# Mutating a nanobody against a nuclear transport factor 2 family protein

The target is a nuclear transport factor 2 family protein from Micromonosporaceae.

Target sequence: MTSDVGAQADKAYGLYLGGLRDGQWQGFHEVLADEVDLVWPYPPSAGHYTGADGRQKLMVFLDQFGDEGNRIVESEVLLRVIDGDRVIFEDHGKGTLFRRPYEGRHCIIFVMSDGRVAGFHEYTARVA

Starting nanobody, numbered sequentially along the chain: EVQLVESGGGLVQAGGSLRLSCVASGIDVSRVKMAWYRQPPGNERDWVATIWLRITFYADSVKGRFTVSRDNAKNTLYLQMNSLEPEDTATYYCWDDWDRIWGQGTLVTVSS

Modelled complex:
């Protein structure tokens, strides 16, 4: 049992980026808490989901990014901030979505609890 | 070239139901984020509902009353609107989020 929130979040984030790169999400699913607070703040995909429903919705969402033609193969971490149990990752990703070139900027907040991701908040801006 | 053509609007009494259709060409509705927006008279367009692969999203004002869906074989997006209220009166637009293309719109008028 570890209290190093930063290290726990870094492990989870590495699994998350791995899932985006190769479509293999099992590792990231295993570091999700049983209940997840899931937030996407902006239309047209705005929503706030809690509990087991939040966990399930996040898993289903991420699995569809594993579909053929959806791969973020380059990621540059621009910022990492730790504030209590919240760890913020800002990154710049490049790859393919819907068989089209994708480039985007992402701000992802993990809320950590007992070594697992209990909150997932994502802000996305497509640059190209 | 992407084109979106909405249909199914009309006059309906409060409490009634209506189904809107958006026929797409030049894009595969099953693979991109597709949404419905509406523009009430004299106002800006407001987001209504979105379907993206296996996930749907709804504005709070329509949750439980509206359902977005699609028919991949017909390349068509649907909006099923139940329990309509006068406040739902608007021109409804189909939106292709990737290409940022609007349809021409279909007018829904809900009478009290």
């Amino acid at each position: 049992m570890t209290s190093d929130v930063g290290a726990q979040a870094d492990k989870a984030y590495g699994l998350y980026l791995g899932g985006l790169r190769d479509g293999q999400w099992q590792g990231f699913h295993e570091v999700l808490a049983d209940e997840v607070d899931l937030v996407w703040p902006y239309p047209p995909s705005a929503g706030h989901y809690t509990g087991a429903d939040g966990r399930q919705k996040l898993m289903v969402f991420l699995d569809q990014f594993g579909d053929e033609g959806n791969r973020i193969v380059e990621s540059e971490v621009l910022l990492r901030v730790i504030d209590g149990d919240r760890v913020i990752f800002e990154d710049h990703g490049k790859g393919t979505l819907f068989r089209r070139p994708y480039e985007g900027r992402h701000c992802i907040i993990f809320v950590m609890s007992d070594g697992r991701v209990a909150g997932f908040h994502e802000y996305t801006a497509r640059v190209a | 070239e992407v084109q979106l053509v909405e249909s199914g609007g009309g006059l309906v009494q409060a409490g009634g139901s209506l189904r809107l259709s958006c026929v797409a060409s030049g894009i595969d509705v099953s693979r991109v984020k597709m949404a419905w927006y509406r523009q009430p008279p004299g106002n800006e367009r407001d987001w209504v509902a979105t379907i993206w692969l296996r996930i749907t999203f709804y504005a709070d004002s329509v949750k439980g009353r509206f359902t977005v869906s699609r028919d991949n074989a017909k390349n068509t997006l649907y909006l099923q609107m139940n329990s309509l209220e006068p406040e739902d009166t608007a021109t409804y637009y189909c939106w292709d989020d990737w290409d940022r293309i609007w349809g021409q719109g279909t007018l829904v008028t809900v009478s009290s």

All structures and effects here come from comparing computed models of the complex, and none is measured.

## 1. F57M

Problem: Binder F57, in CDR2, rests against target W40 and S45. Is it true that F57M would leave predicted binding unaffected?

Solution: Yes, essentially unaffected, so the starting design remains the running best. Methionine reaches the same residues, suggesting that a flexible nonpolar chain can replace the ring. Binder W47 loses its hydrogen bond to the target P44 backbone at no evident cost.

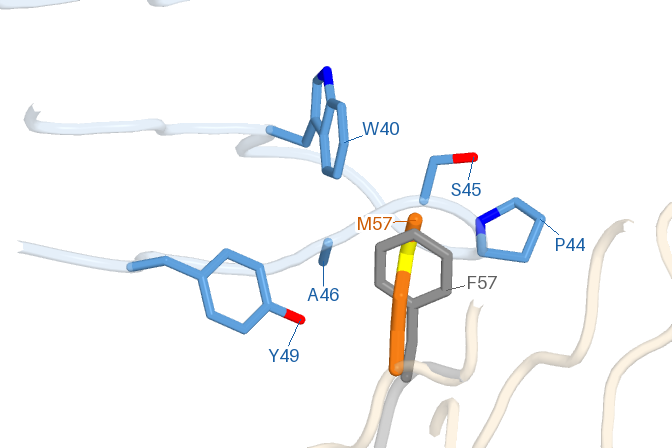
F57M beside target W40, S45 and Y49, with the old side chain in gray, the new one in orange and target residues in blue. The close-ups each come from a single predicted structure, whose polar contacts are dashed; the discussion ignores those that don't recur across predictions.

## 2. L53S/F57L

Problem: Binder L53, in CDR2, contacts target Q64 and F98, while binder F57 meets target W40 and S45. Evaluate the effect of L53S/F57L on predicted affinity.

Solution: There is no discernible effect, and neither mutation is kept. S53 only grazes target Q64, while L57 keeps the old contacts and adds target Y49. Either the leucine at 53 contributes little or the two changes offset each other.

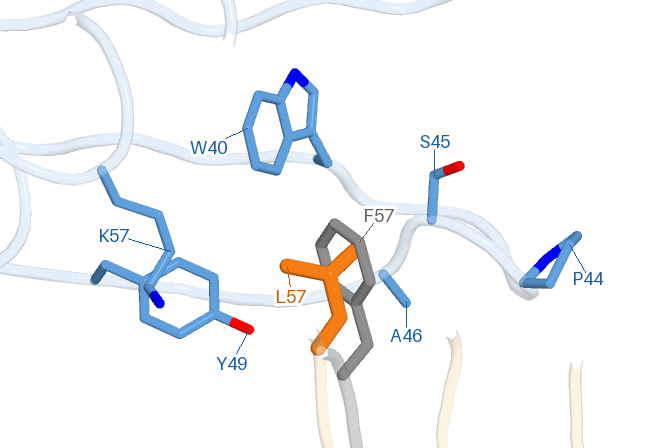
F57L with target W40, S45 and Y49.

## 3. T50G/D99R

Problem: Binder T50, in CDR2, sits against target P44 and hydrogen-bonds to its backbone. Binder D99, in CDR3, forms a salt bridge with target R100. What is the net effect of T50G/D99R on modelled binding?

Solution: A net loss, so the running best stands. Glycine gives up the hydrogen bond and most of the contact with target P44, and the new arginine puts positive charge near target R100. Binder V32 also leaves target F98, although binder A35 and F57 pick up target P44 and A46, respectively. Either mutation could plausibly cause the loss.

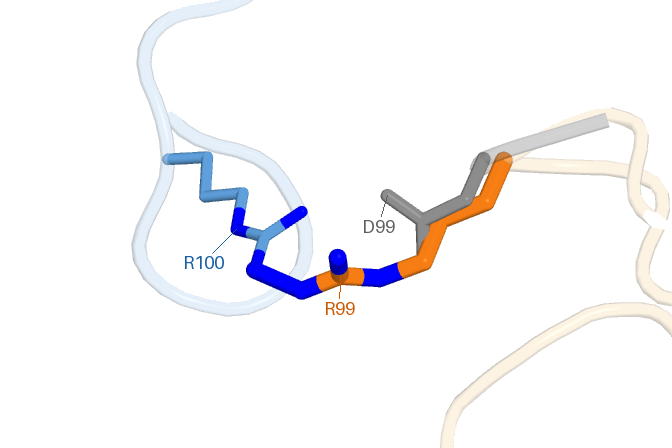
D99R next to target R100.

## 4. R100K

Problem: Binder R100, in CDR3, lies near the like charge of target R126. Is R100K predicted to weaken or strengthen the binder's grip?

Solution: Neither, and the arginine stays. Lysine is also positive and makes little contact with target R126, so it probably changes little of consequence.

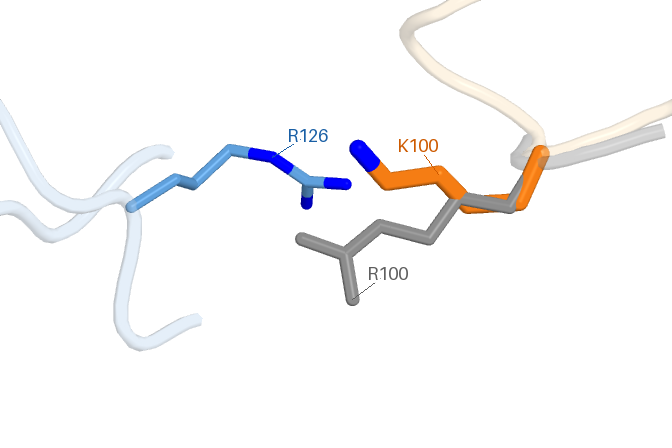
Binder mutation R100K near target R126.

## 5. T50F

Problem: Binder T50 contacts target P44 and hydrogen-bonds to its backbone. Is it true that T50F would leave predicted binding unaffected?

Solution: No, it would drop sharply, and T50 is retained. The model cannot place this variant on the target with confidence. Phenylalanine has no hydroxyl for the hydrogen bond, and its ring is probably too large for the space beside target P44.

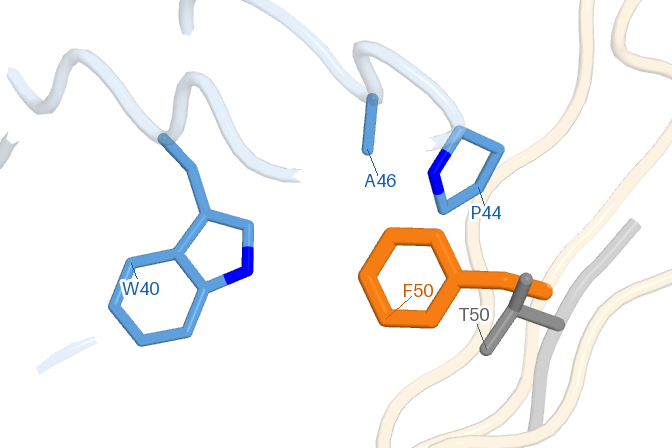
T50F with target W40, P44 and A46.

## 6. D97W

Problem: Binder D97, in CDR3, touches target P44. Evaluate the effect of D97W on computed affinity.

Solution: No effect is discernible, and the mutation is set aside. Tryptophan reaches target F98 and R126 as well as P44. Binder T56 gains a backbone hydrogen bond to target Y49, and binder F57 meets target A46. These added contacts do not explain the flat result.

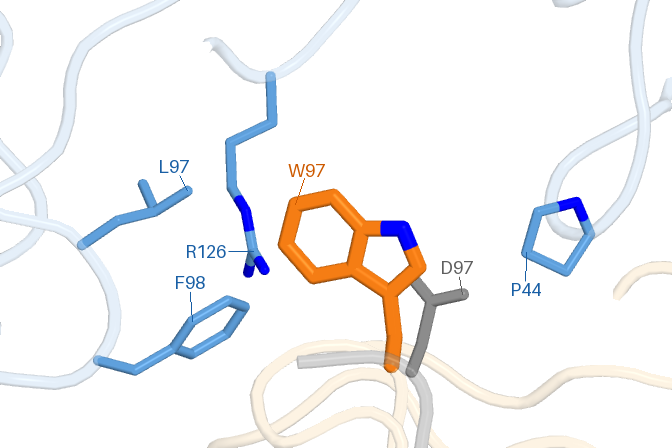
D97W among target P44, F98 and R126.

## 7. R54K/I55T

Problem: In CDR2, binder R54 lies against target Q64 and makes a backbone hydrogen bond to it, while binder I55 contacts target K57 and F61. What is the net effect of R54K/I55T on predicted binding?

Solution: No net effect, so the running best is unchanged. K54 preserves both interactions, as a similar side chain on the same backbone might. T55 only brushes target F61 and Q64, suggesting that the isoleucine's packing is dispensable.

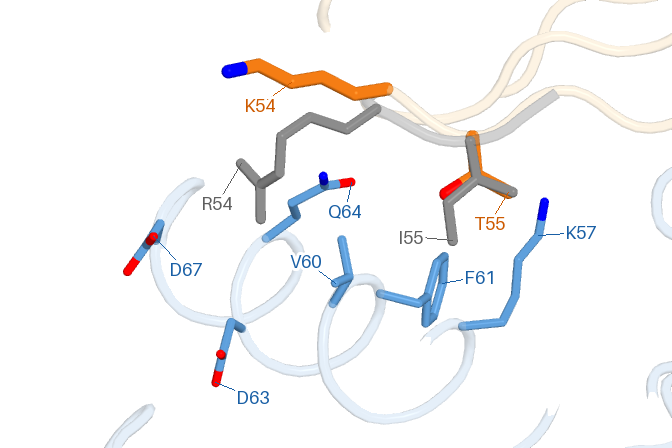
R54K/I55T near target K57, F61 and Q64.

## 8. T50L/W98L

Problem: Binder T50 hydrogen-bonds to the target P44 backbone. Binder W98, in CDR3, contacts target L97, F98, R100, Y102 and R126, with a backbone hydrogen bond to the last. Does T50L/W98L weaken or strengthen the modelled grip?

Solution: It weakens it greatly, and both mutations are dropped. No reliable binding arrangement emerges. Leucine removes the hydroxyl at 50 and the broad aromatic surface at 98. The first change echoes T50F and might suffice, so the cost of W98L is unknown.

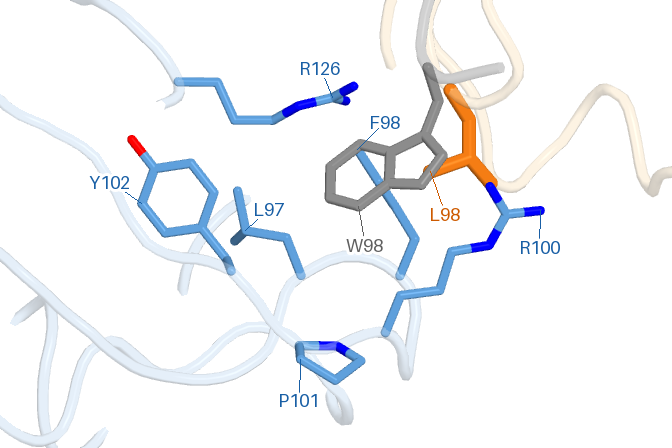
W98L, overlaid on the earlier design's pose, with target L97, F98, R100 and R126.

## 9. W52F/W98Y

Problem: Binder W52, in CDR2, lies against target F61 and F98. Binder W98 spans target L97, F98, R100, Y102 and R126. Is it true that W52F/W98Y would leave predicted binding unaffected?

Solution: No, it would rise, and this variant becomes the running best. F52 keeps both aromatic partners. Y98 touches fewer residues, but retains target R100 and the backbone hydrogen bond to target R126, and adds a hydrogen bond to the target P101 backbone. That bond or a better fit of the smaller rings may explain the gain, though neither mutation is tested alone.

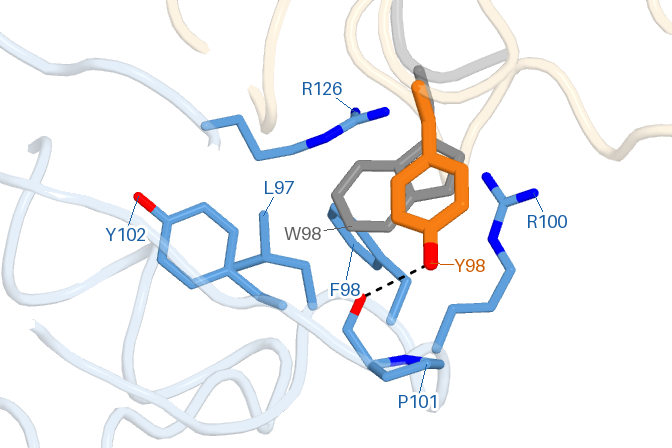
W98Y with target R100, P101 and R126.

## 10. L53F/I55S

Problem: In the running best, binder L53 now contacts target F61, Q64, F65, E68 and F98, and binder I55 touches target F61. Evaluate the effect of L53F/I55S on predicted affinity.

Solution: Affinity increases, and both mutations carry forward. F53 meets target Q64, F65, N70, L97 and F98, while S55 hydrogen-bonds to target Q64. Nearby, binder F52 gains target L97, binder F57 gains target F61, and binder T56 makes a backbone hydrogen bond to target K57. The benefit could come from either side chain or from the loop settling differently.

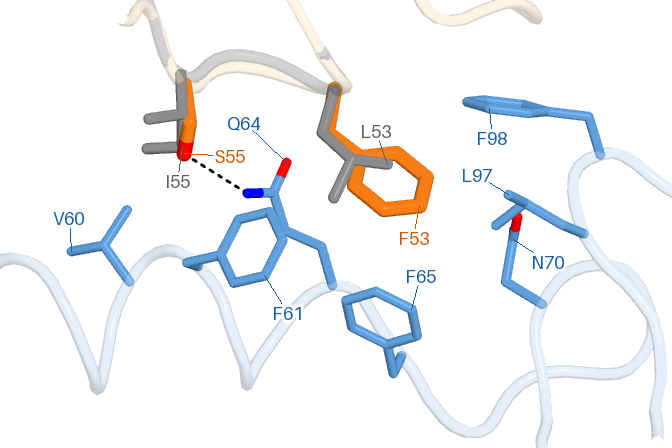
L53F/I55S with target F61, Q64, F65 and F98.

## 11. D97Y/Y98N

Problem: Binder D97 and Y98 now both make backbone hydrogen bonds to target R126. Y98 also contacts target R100 and hydrogen-bonds to the target P101 backbone. What is the net effect of D97Y/Y98N on computed binding?

Solution: A large net loss, so the running best holds. The model finds no dependable placement. Asparagine is probably too short to replace the tyrosine's interactions. The earlier tolerance of tryptophan at 97 points toward Y98N as the cause, without isolating it.

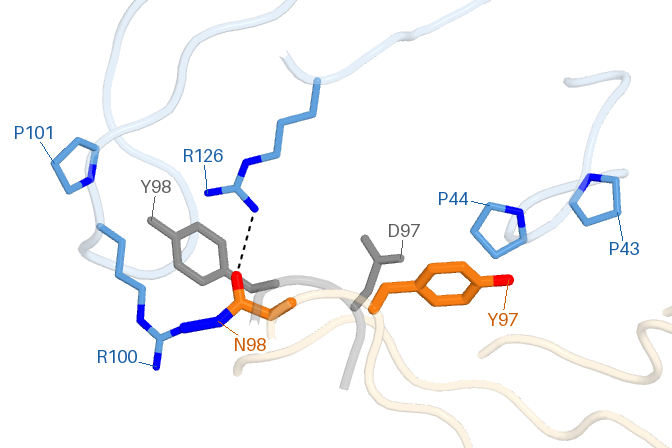
D97Y/Y98N near target P44, R100, P101 and R126.

## 12. F57Y/D99S

Problem: Binder F57 rests on target W40, S45 and F61, and binder D99 pairs with target R100. Is F57Y/D99S expected to weaken or strengthen the grip?

Solution: It weakens the predicted grip severely and is not adopted. How the variant would sit on the target is uncertain. Serine cannot form the salt bridge, and tyrosine adds a hydroxyl where nonpolar side chains have been accepted. Either could be responsible.

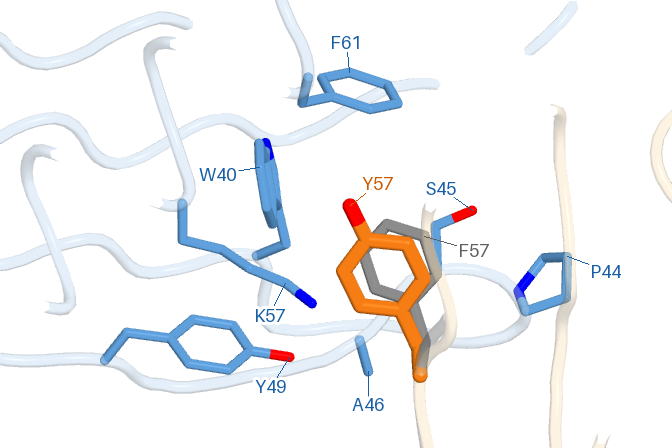
F57Y, overlaid on the earlier design's pose, with target W40, S45 and F61.

## 13. F52Y/F57Y

Problem: Binder F52 contacts target F61, L97 and F98, and binder F57 contacts target W40, S45 and F61. Is it true that F52Y/F57Y would leave modelled binding unaffected?

Solution: No, it would fall steeply, and both phenylalanines stay. Again there is no trustworthy model of the complex. Burying hydroxyls without partners on this largely nonpolar surface may be costly. F57Y is shared with the previous variant, making it a suspect, but it is never tested alone.

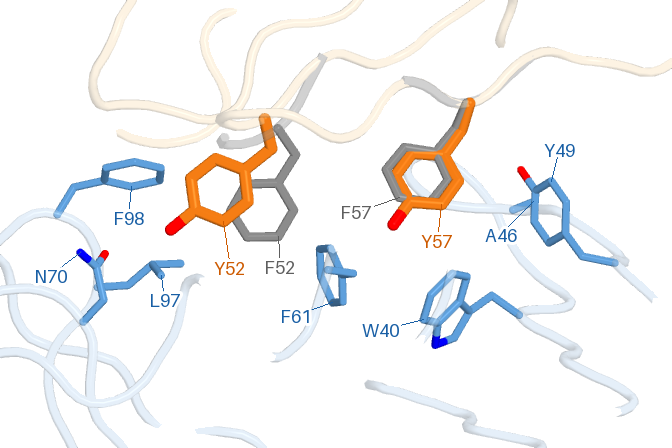
F52Y/F57Y, overlaid on the earlier design's pose, with target W40, F61, L97 and F98.

## 14. F53G

Problem: Binder F53 touches target Q64, F65, N70, L97 and F98. Evaluate the effect of F53G on predicted affinity.

Solution: Affinity increases, making this the running best. Glycine only skims target Q64 and F98, and binder T56 loses its backbone hydrogen bond to target K57, but binder F52 now reaches target F65. The lost contacts do not explain a gain. Perhaps glycine lets the loop relax and seats F52 better. The result also hints that the ring at 53 was not what helped in variant 10.

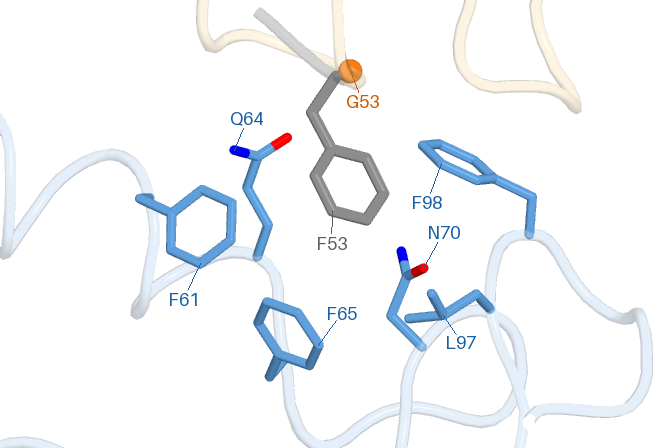
F53G with target Q64, F65, L97 and F98.

## 15. T50M/R54Y

Problem: Binder T50 hydrogen-bonds to the target P44 backbone, and binder R54 contacts target Q64 with a backbone hydrogen bond. What is the net effect of T50M/R54Y on predicted binding?

Solution: A large net loss, and the running best is kept. The variant cannot be positioned with confidence. Like phenylalanine and leucine, methionine is bulkier than threonine and lacks its hydroxyl. That could account for the result, leaving the effect of R54Y unresolved.

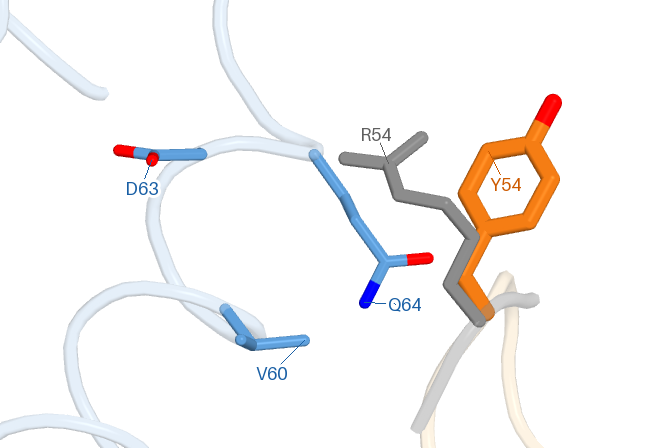
R54Y, overlaid on the earlier design's pose, with target V60, D63 and Q64.

## 16. K33Y

Problem: Binder K33, in CDR1, hydrogen-bonds to target S45. Does K33Y weaken or strengthen the computed grip?

Solution: Neither, so K33 remains. Tyrosine keeps a hydrogen bond to target S45 and adds contact with target P44 and F98, while binder T56 regains its backbone bond to target K57. The extra contacts bring no evident benefit.

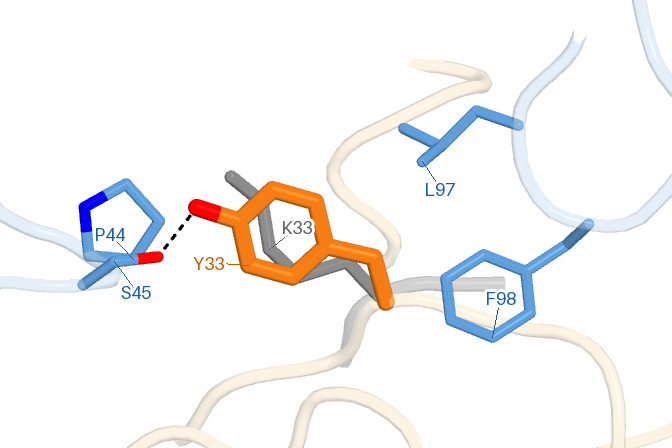
K33Y with target P44, S45 and F98.

## What the target wants from a binder

The best design overall is variant 14, which carries W52F, L53G, I55S and W98Y. It is predicted to bind far better than the start, with a confidently modelled interface.

Final sequence: EVQLVESGGGLVQAGGSLRLSCVASGIDVSRVKMAWYRQPPGNERDWVATIFGRSTFYADSVKGRFTVSRDNAKNTLYLQMNSLEPEDTATYYCWDDYDRIWGQGTLVTVSS

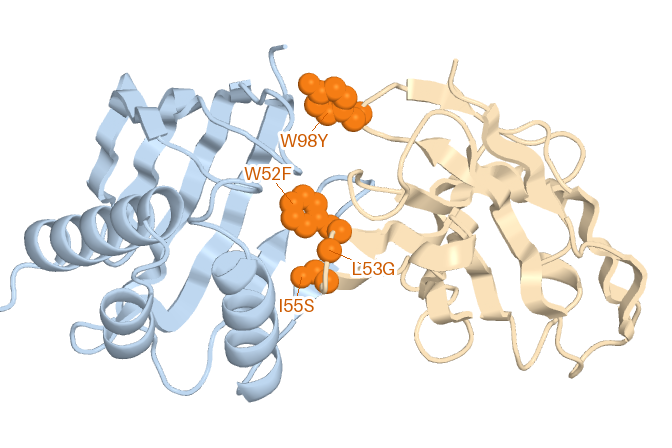
The final complex, with the target in pale blue, the binder in pale orange and side chains that differ from the start as orange spheres.

At the target's P43–A46 loop, the predictions favor a small hydrogen-bonding side chain at binder position 50. T50 and framework W47 both bond to the target P44 backbone, and every variant replacing T50 fares worse. Lysine or tyrosine at binder 33 can serve target S45.

On the target's aromatic surface, they favor phenylalanine at binder 52, against target F61, F65 and F98, and a nonpolar residue at binder 57, against target W40. Glycine at binder 53 is preferred to phenylalanine, while binder R54 and S55 hydrogen-bond to target Q64.

In CDR3, they favor tyrosine at binder 98, engaging target R100, P101 and R126, and aspartate at binder 99, opposite target R100.

The clearest thing to avoid is bulk at binder 50. Tyrosine at 52 or 57, a nonaromatic residue at 98 and loss of the charge at 99 also accompany predicted losses, though only in paired mutations. Adding contacts with large rings at binder 33 or 97 brings no predicted gain.